# Side-chain changes in a minibinder to a Pirellulaceae DUF4878 protein

## The starting interface

The starting design is a helical, 65-residue minibinder against a DUF4878 domain-containing protein from Pirellulaceae. Nothing here is measured: all structures and effects on binding are computed.

Target sequence: MWKIIGTLLSIGLGVAITYWEMVPQTHVPYDTWTMSEEEAYDVAEATLRYQFEQAEKIPQTKQKRWMVMTYGDLASAEFMTRFSDRKNLAIDYPENPKQAEQIALFVIERTKRIDDETMVVTASTVGADPKAVGPTLDDFVVVLTNGKWEVDPTRAVEP

Starting binder: SVEEFLEEIKSFSREEKFELRIRAAAYIMAYLQMLAHPEDLSPEEVEEVEEELEILRRIMAEASQ

Predicted structure:
């Protein structure tokens, strides 16, 4: 939970701390030496499908339009065809508070390969968890099972 | 300072700019959602959120070049 947003706005240091959180920490979206573009988007899809399954269980989130970003930009139309059965996908980034409140944002930030059958996907959401204030950041262990990448929710990401 | 950070962004790699755009987009969305219910915020908090939102939009613009 990003309680920092609400707590750290109160003094002139708020801008500095927001700035610190915005500074890249040597992360890249995904390393082309360790995975293909196809693999990177396959694991992104797997992660989004897991997140969507959780979001379907939350009435406040289910009734929103869902917006997807992958690796630094709005998800391409081609990538989004993987979810063509959904009718609640948003296309345009909101311009004002009224529009924004109707959106749950799902972001695939980066993917790291652990070994031949294991990847860790870092993802964030905004407006998808009704108890959260601000962006939530989570890591997902994604494992190759019978030729298909799937989230393993029982595994923790080690530091 | 904010102005110094904005200048530094110009020299960021493509990958650093991608990450910065994602983080900026997430925070812009969160701040817009907070402003949808300003009755939950003090006047000082609203002003601070609006100031931070302005900075985030400048960061986004710089990271998008």
């Amino acid at each position: 939970m990003w309680k920092i947003i609400g707590t750290l706005l109160s003094i002139g240091l708020g801008v500095a701390i927001t700035y610190w959180e915005m500074v890249p920490q040597t992360h890249v979206p995904y390393d082309t030496w360790t995975m293909s573009e196809e693999e990177a988007y396959d694991v992104a899809e797997a992660t989004l499908r897991y997140q969507f399954e959780q979001a379907e269980k939350i009435p406040q989130t289910k009734q929103k339009r869902w917006m997807v970003m992958t690796y630094g930009d709005l998800a391409s139309a081609e990538f989004m065809t993987r979810f063509s059965d959904r009718k609640n996908l948003a296309i345009d980034y909101p311009e004002n508070p009224k529009q924004a409140e109707q959106i749950a944002l799902f972001v695939i930030e980066r993917t790291k390969r652990i070994d031949d059958e294991t990847m860790v996907v870092t993802a964030s959401t905004v407006g998808a968890d009704p108890k959260a204030v601000g962006p939530t950041l989570d890591d997902f262990v994604v494992v190759l099972t019978n030729g298909k990448w799937e989230v393993d929710p029982t595994r923790a990401v080690e530091p | 300072s904010v102005e110094e950070f904005l200048e530094e962004i110009k020299s960021f790699s493509r990958e650093e700019k991608f990450e910065l755009r994602i983080r900026a987009a997430a925070y812009i969305m969160a701040y817009l959602q907070m402003l949808a219910h300003p009755e939950d915020l003090s006047p000082e908090e609203v002003e601070e959120v609006e100031e931070e939102l302005e900075i985030l939009r400048r960061i986004m613009a710089e990271a998008s070049q």

Binder helix 2 supplies most contacts. Its early residues lie against target loops around Pro24 and Gly72, its middle crosses strand residues including Leu105 and Val126, and its far end meets target Pro97 through Glu101. Helices 1 and 3 touch the target's N-terminal region. All mutations are in the binder.

## Along helix 2 and the following loop

When A24K/H37R is introduced, the predicted complex is much weaker. Lys24 reaches target Thr18, whereas alanine only grazed target Met22, and Arg37 replaces histidine's hydrogen bond to target Glu101 with a salt bridge. However, the binder shifts and its Glu15 leaves target Val28. Neither mutation can be blamed separately.

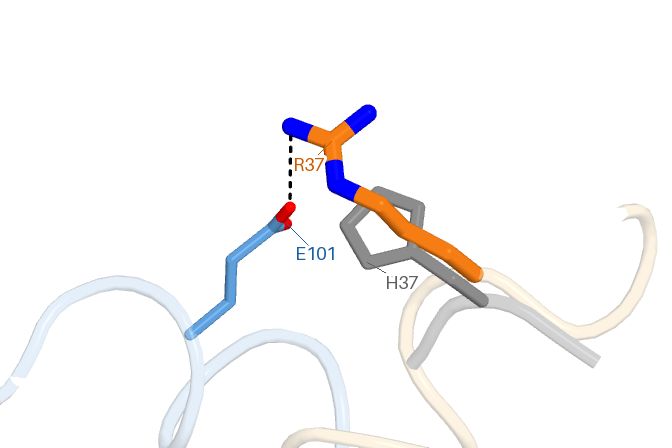
H37R beside target Glu101, with the old side chain gray, the new one orange and target residues blue. Dashes in these pictures mark polar contacts in a single prediction; the description keeps to bonds found in a majority of the models.

The binder bearing M29F/M34A is predicted to stick far worse than the starting design, and cannot be placed reliably. Met34 had no steady contact, but Met29 nestled among target Tyr93, Pro94, Ala100, Ile103, Leu105 and Val126. A rigid ring may not fit where flexible methionine does, although Ala34 could also contribute.

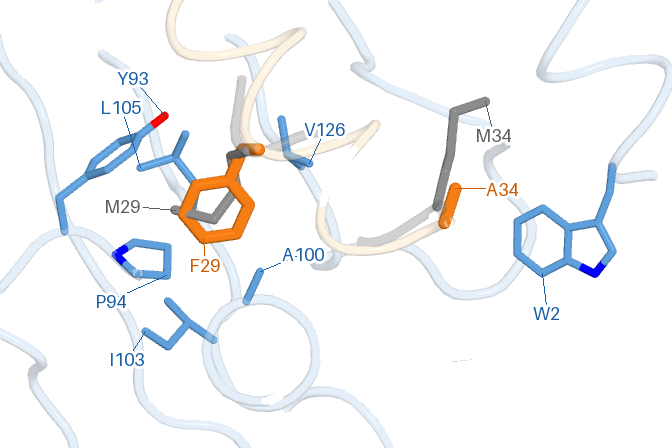
M29F/M34A with target residues including Tyr93, Ile103, Leu105 and Val126.

Once E19R/A30R is made, the binder is expected to grip more loosely. Position 19 trades contact with target Pro24 for a hydrogen bond to the target's Thr26 backbone. Arg30 keeps alanine's contacts with target Gly134 and Pro135 and bonds to the neighboring Val133 backbone. The binder shifts, and its Arg23 pairs with target Glu109. These added interactions leave the loss unexplained.

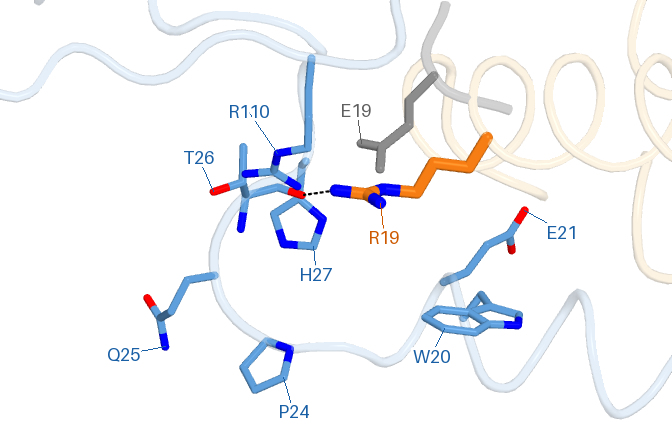
E19R near target Pro24, Thr26 and His27.

With A26F/H37K, the modelled complex is much weaker and has no dependable arrangement. Ala26 only brushed target Leu105, Val126 and Pro135, but phenylalanine may overfill that space. Removing His37, which bonded to target Glu101, could also be responsible.

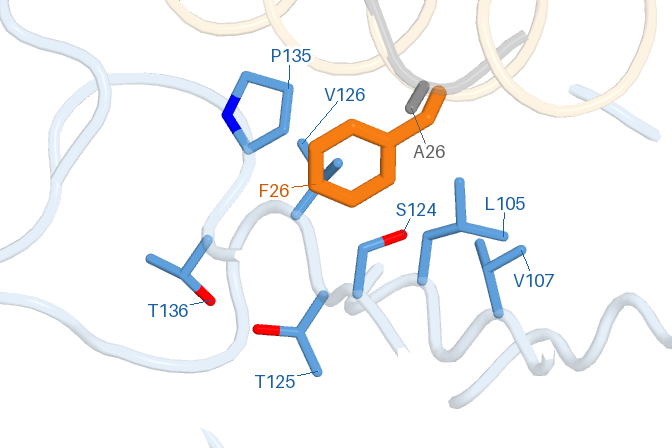
A26F, laid onto the earlier design's pose, near target Leu105, Val126 and Pro135.

The Y31H/Q33Y variant is predicted to adhere far worse than the starting design, and its placement is uncertain. Tyr31 scarcely met target Thr18, whereas Gln33 hydrogen-bonded to the backbone of target Ala100 and Ile103. Tyrosine probably cannot reproduce those amide bonds, though the mutations are not separated.

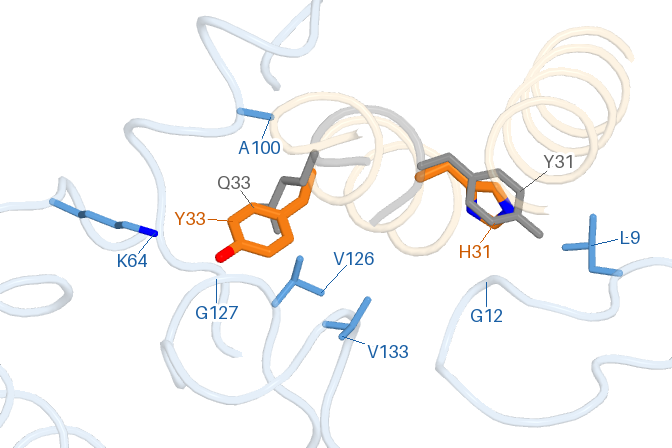
Y31H/Q33Y with target residues including Leu9, Ala100 and Val126.

After Y27F, the computed grip is about as tight as before. The ring still rests against target Pro135, so the lost hydroxyl bond to target Glu21 appears dispensable. The starting design is retained.

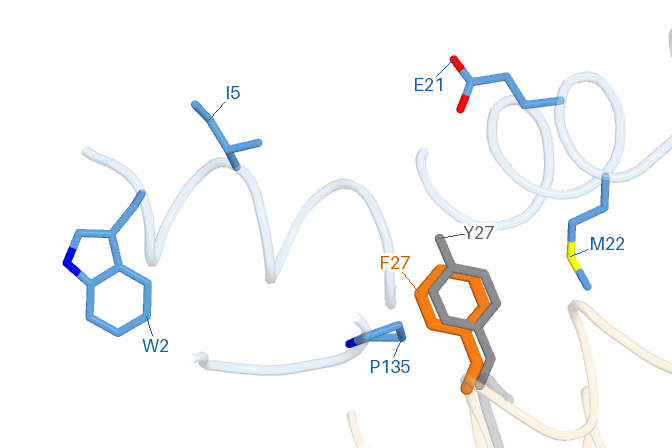
Y27F near target Glu21 and Pro135.

## Helix 3 and the beginning of helix 2

When E52L is introduced, predicted binding is essentially unchanged, and the mutation is not kept. Glu52 lay against target Leu9 and Val15, while leucine only skims target Leu8 in a shifted pose. The greasier side chain apparently finds no snug site.

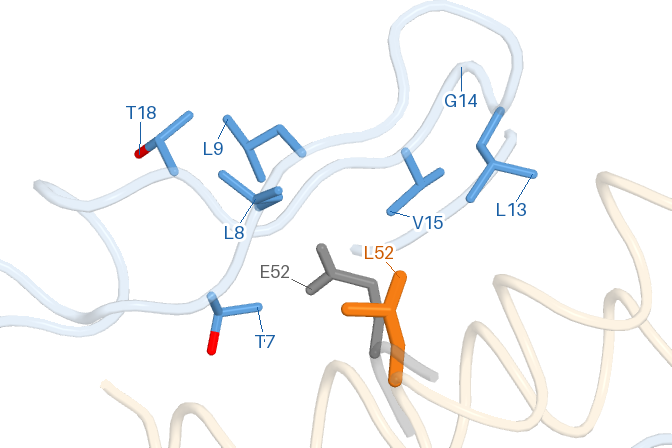
E52L near target Leu8, Leu9 and Val15.

The binder bearing F18K/E19L is predicted to stick better, and becomes the best design so far. Phe18 rested on target Gly72, while lysine only brushes that loop. Position 19 moves from target Pro24 to His27 and Pro29, whose rings plausibly suit leucine. As the pose shifts, binder Arg21 and Arg23 form salt bridges with target Asp73 and Glu109, respectively. The credit belongs to the pair.

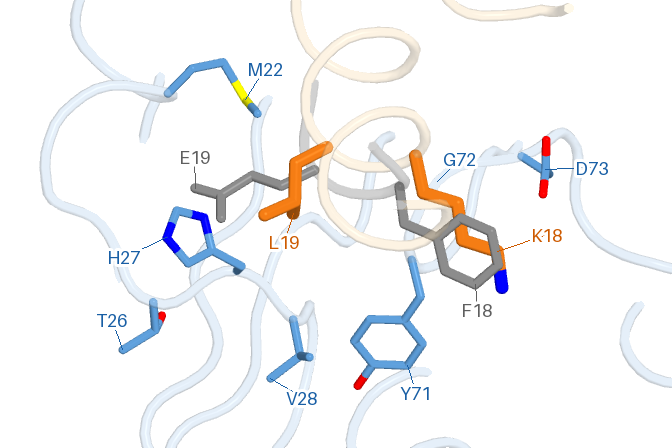
F18K/E19L near target His27, Val28, Gly72 and Asp73.

## The middle and far end of helix 2

Once Y27F/A36I is added, the binder is expected to hold far more loosely, and no trustworthy pose emerges. Tyr27 touched target Gly14 and Pro135, and Ala36 sat against target Pro97 and Glu101. Because Y27F alone was neutral, albeit in the starting design, crowding by branched Ile36 is the likelier cause.

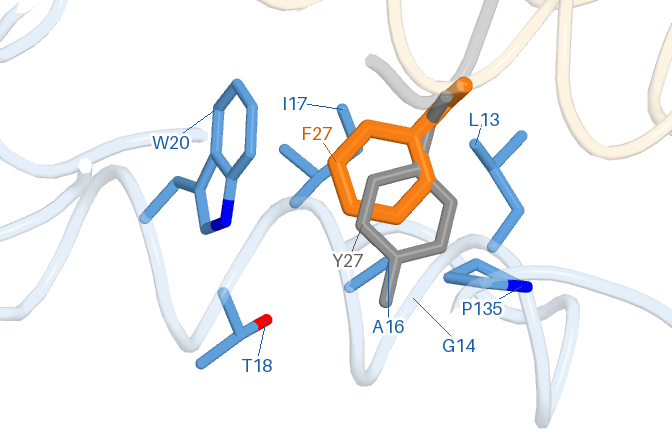
Y27F near target Gly14 and Pro135.

With A26L, the predicted complex is tighter, and the mutation is carried forward. Where alanine made glancing contacts, leucine settles against target Val107, Ser124, Val126 and Pro135. It seems to fill a largely nonpolar hollow, perhaps adapting more readily than the earlier phenylalanine. Binder Glu8 gains a hydrogen bond to target Tyr19, while binder Ala25 and Ile28 lose target Tyr93.

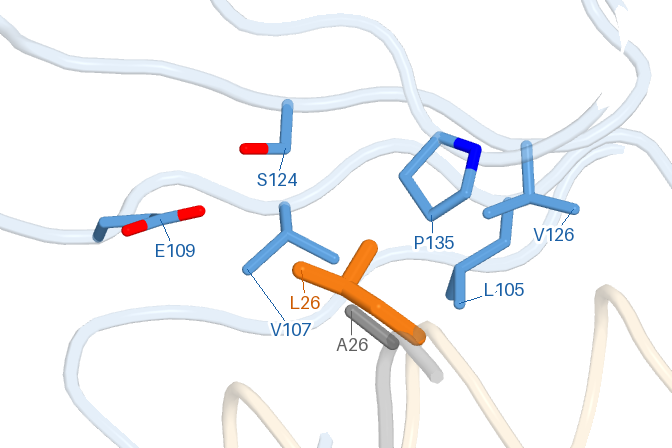
A26L among target Val107, Ser124, Val126 and Pro135.

## The periphery and the center of the interface

The E52Q variant is predicted to bind as well as the best design so far, and is set aside. A faint contact with target Ile11 gives way to one with target Leu13. As with leucine, removing this charge seems to matter little.

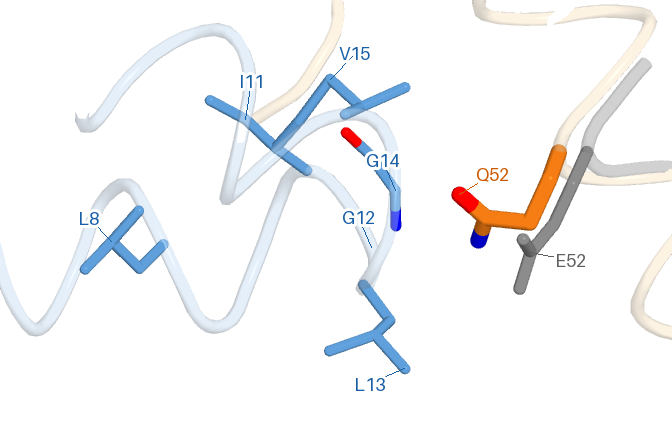
E52Q near target Ile11 and Leu13.

After L26G/L35F, the modelled grip is far looser. Phe35 touches target Pro97 just as leucine did, but Gly26 gives up the close contacts with target Val107, Ser124, Val126 and Pro135. Binder Arg21 also loses its bond to target Gly72. An emptied hollow and glycine's poor helix propensity are plausible causes, though Phe35 is not cleared.

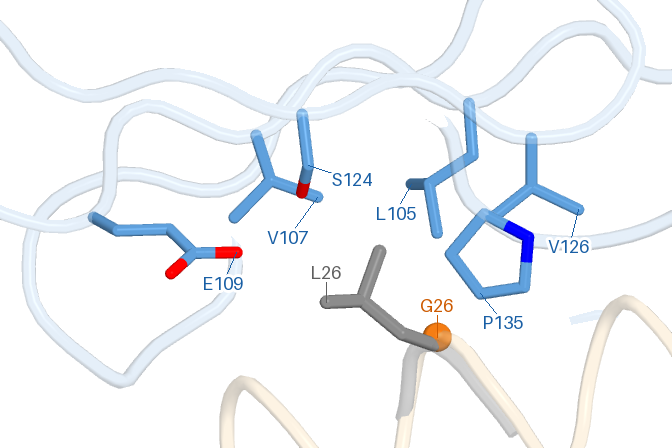
L26G near target Val107, Ser124, Val126 and Pro135.

When E16D/A36G is introduced, the predicted complex is weaker. Asp16 hydrogen-bonds to target His27, which glutamate only grazed, but Gly36 nearly loses target Pro97 and Glu101. The missing methyl group, or a less stable helix, may outweigh the new bond.

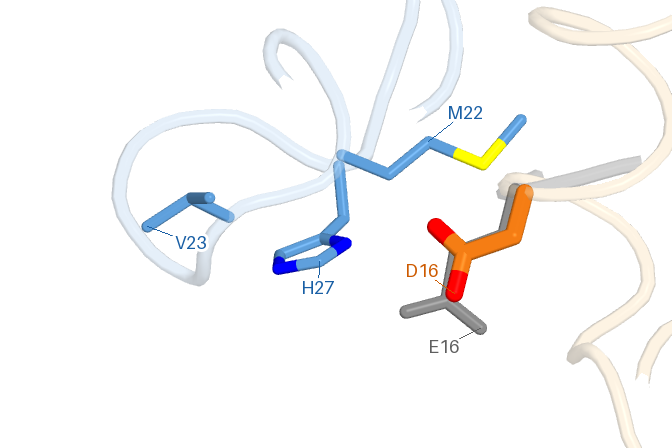
E16D beside target His27.

The binder bearing E45S is predicted to stick about as well as the best design so far, which is retained. Serine drops glutamate's contact with target Ile5. Elsewhere, binder Ala25 regains target Tyr93, while binder Tyr31 and Met34 leave target Leu8. These changes may offset one another.

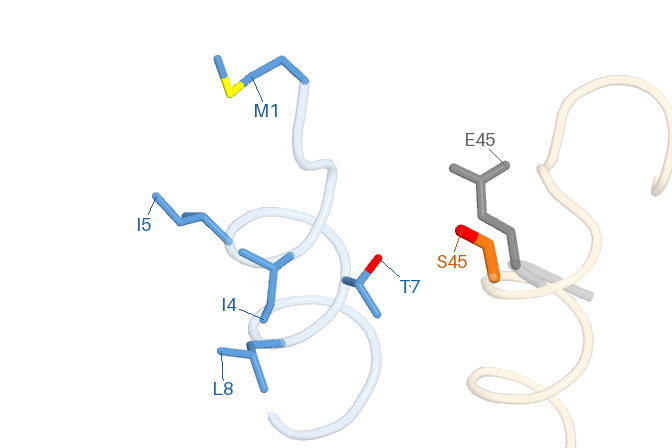
E45S near target Ile5 and Leu8.

## Helix 2 against the target's His27 and Gly72 loops

Once L19Y is made, the expected grip is about the same, so leucine stays. Tyrosine keeps the contact with target His27 and also reaches target Tyr19, which binder Phe5 and Glu8 relinquish. The larger ring seems to exchange contacts without net benefit.

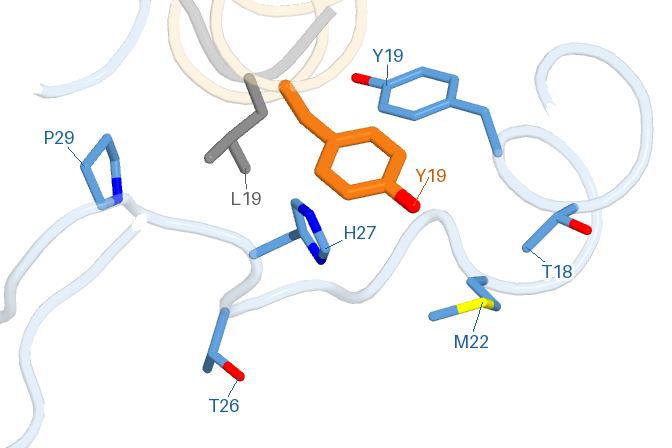
L19Y near target Tyr19 and His27.

With I22S, the predicted complex is much tighter, and the mutation is kept. Isoleucine lay against target Gly72, Val107 and Glu109. Serine retains the Glu109 contact and hydrogen-bonds to the Gly72 backbone. Binder Glu15 and Leu19 gain target Pro29 and Val28, respectively, and binder Glu16 forms a backbone-to-backbone bond with target His27. A small polar residue probably suits these polar neighbors and lets the helix settle closer.

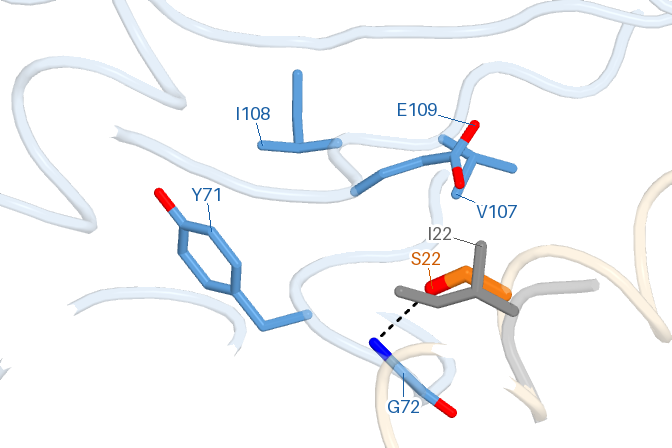
I22S near target Gly72, Val107 and Glu109.

## The final interface

The best design overall carries F18K/E19L/I22S/A26L. Its interface is modelled with confidence, and its predicted binding is far stronger than that of the starting design.

Final binder: SVEEFLEEIKSFSREEKKLLRSRAALYIMAYLQMLAHPEDLSPEEVEEVEEELEILRRIMAEASQ

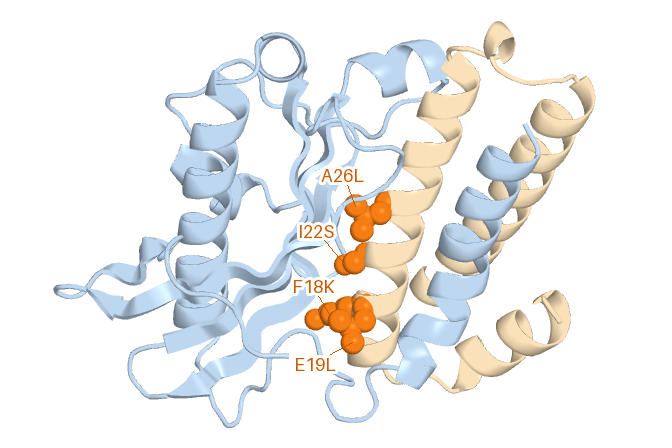
The final complex, with the target pale blue, the binder pale orange and side chains that differ from the start as orange spheres.

The predictions favor a helix with small, polar serine at position 22, beside target Gly72 and Glu109, and leucine at 26, against target Val107, Val126 and Pro135. They also favor Lys18 together with leucine or tyrosine at 19, near the target's His27 loop. Binder Arg21 and Arg23, neither of them varied, pair with target Asp73 and Glu109.

Further along, the models support keeping flexible, nonpolar Met29, the backbone-bonding amide of Gln33, compact Ala36, and His37 beside target Glu101, although each was changed only in a pair. The Tyr27 hydroxyl and the charges at 45 and 52 appear optional.

With the same caution about paired mutations, the predictions argue against glycine at 26 or 36, aromatic rings at 26, 29 or 33, isoleucine at 36, and long cationic side chains at 24, 30 or 37. Extra hydrogen bonds or salt bridges do not by themselves ensure tighter predicted binding.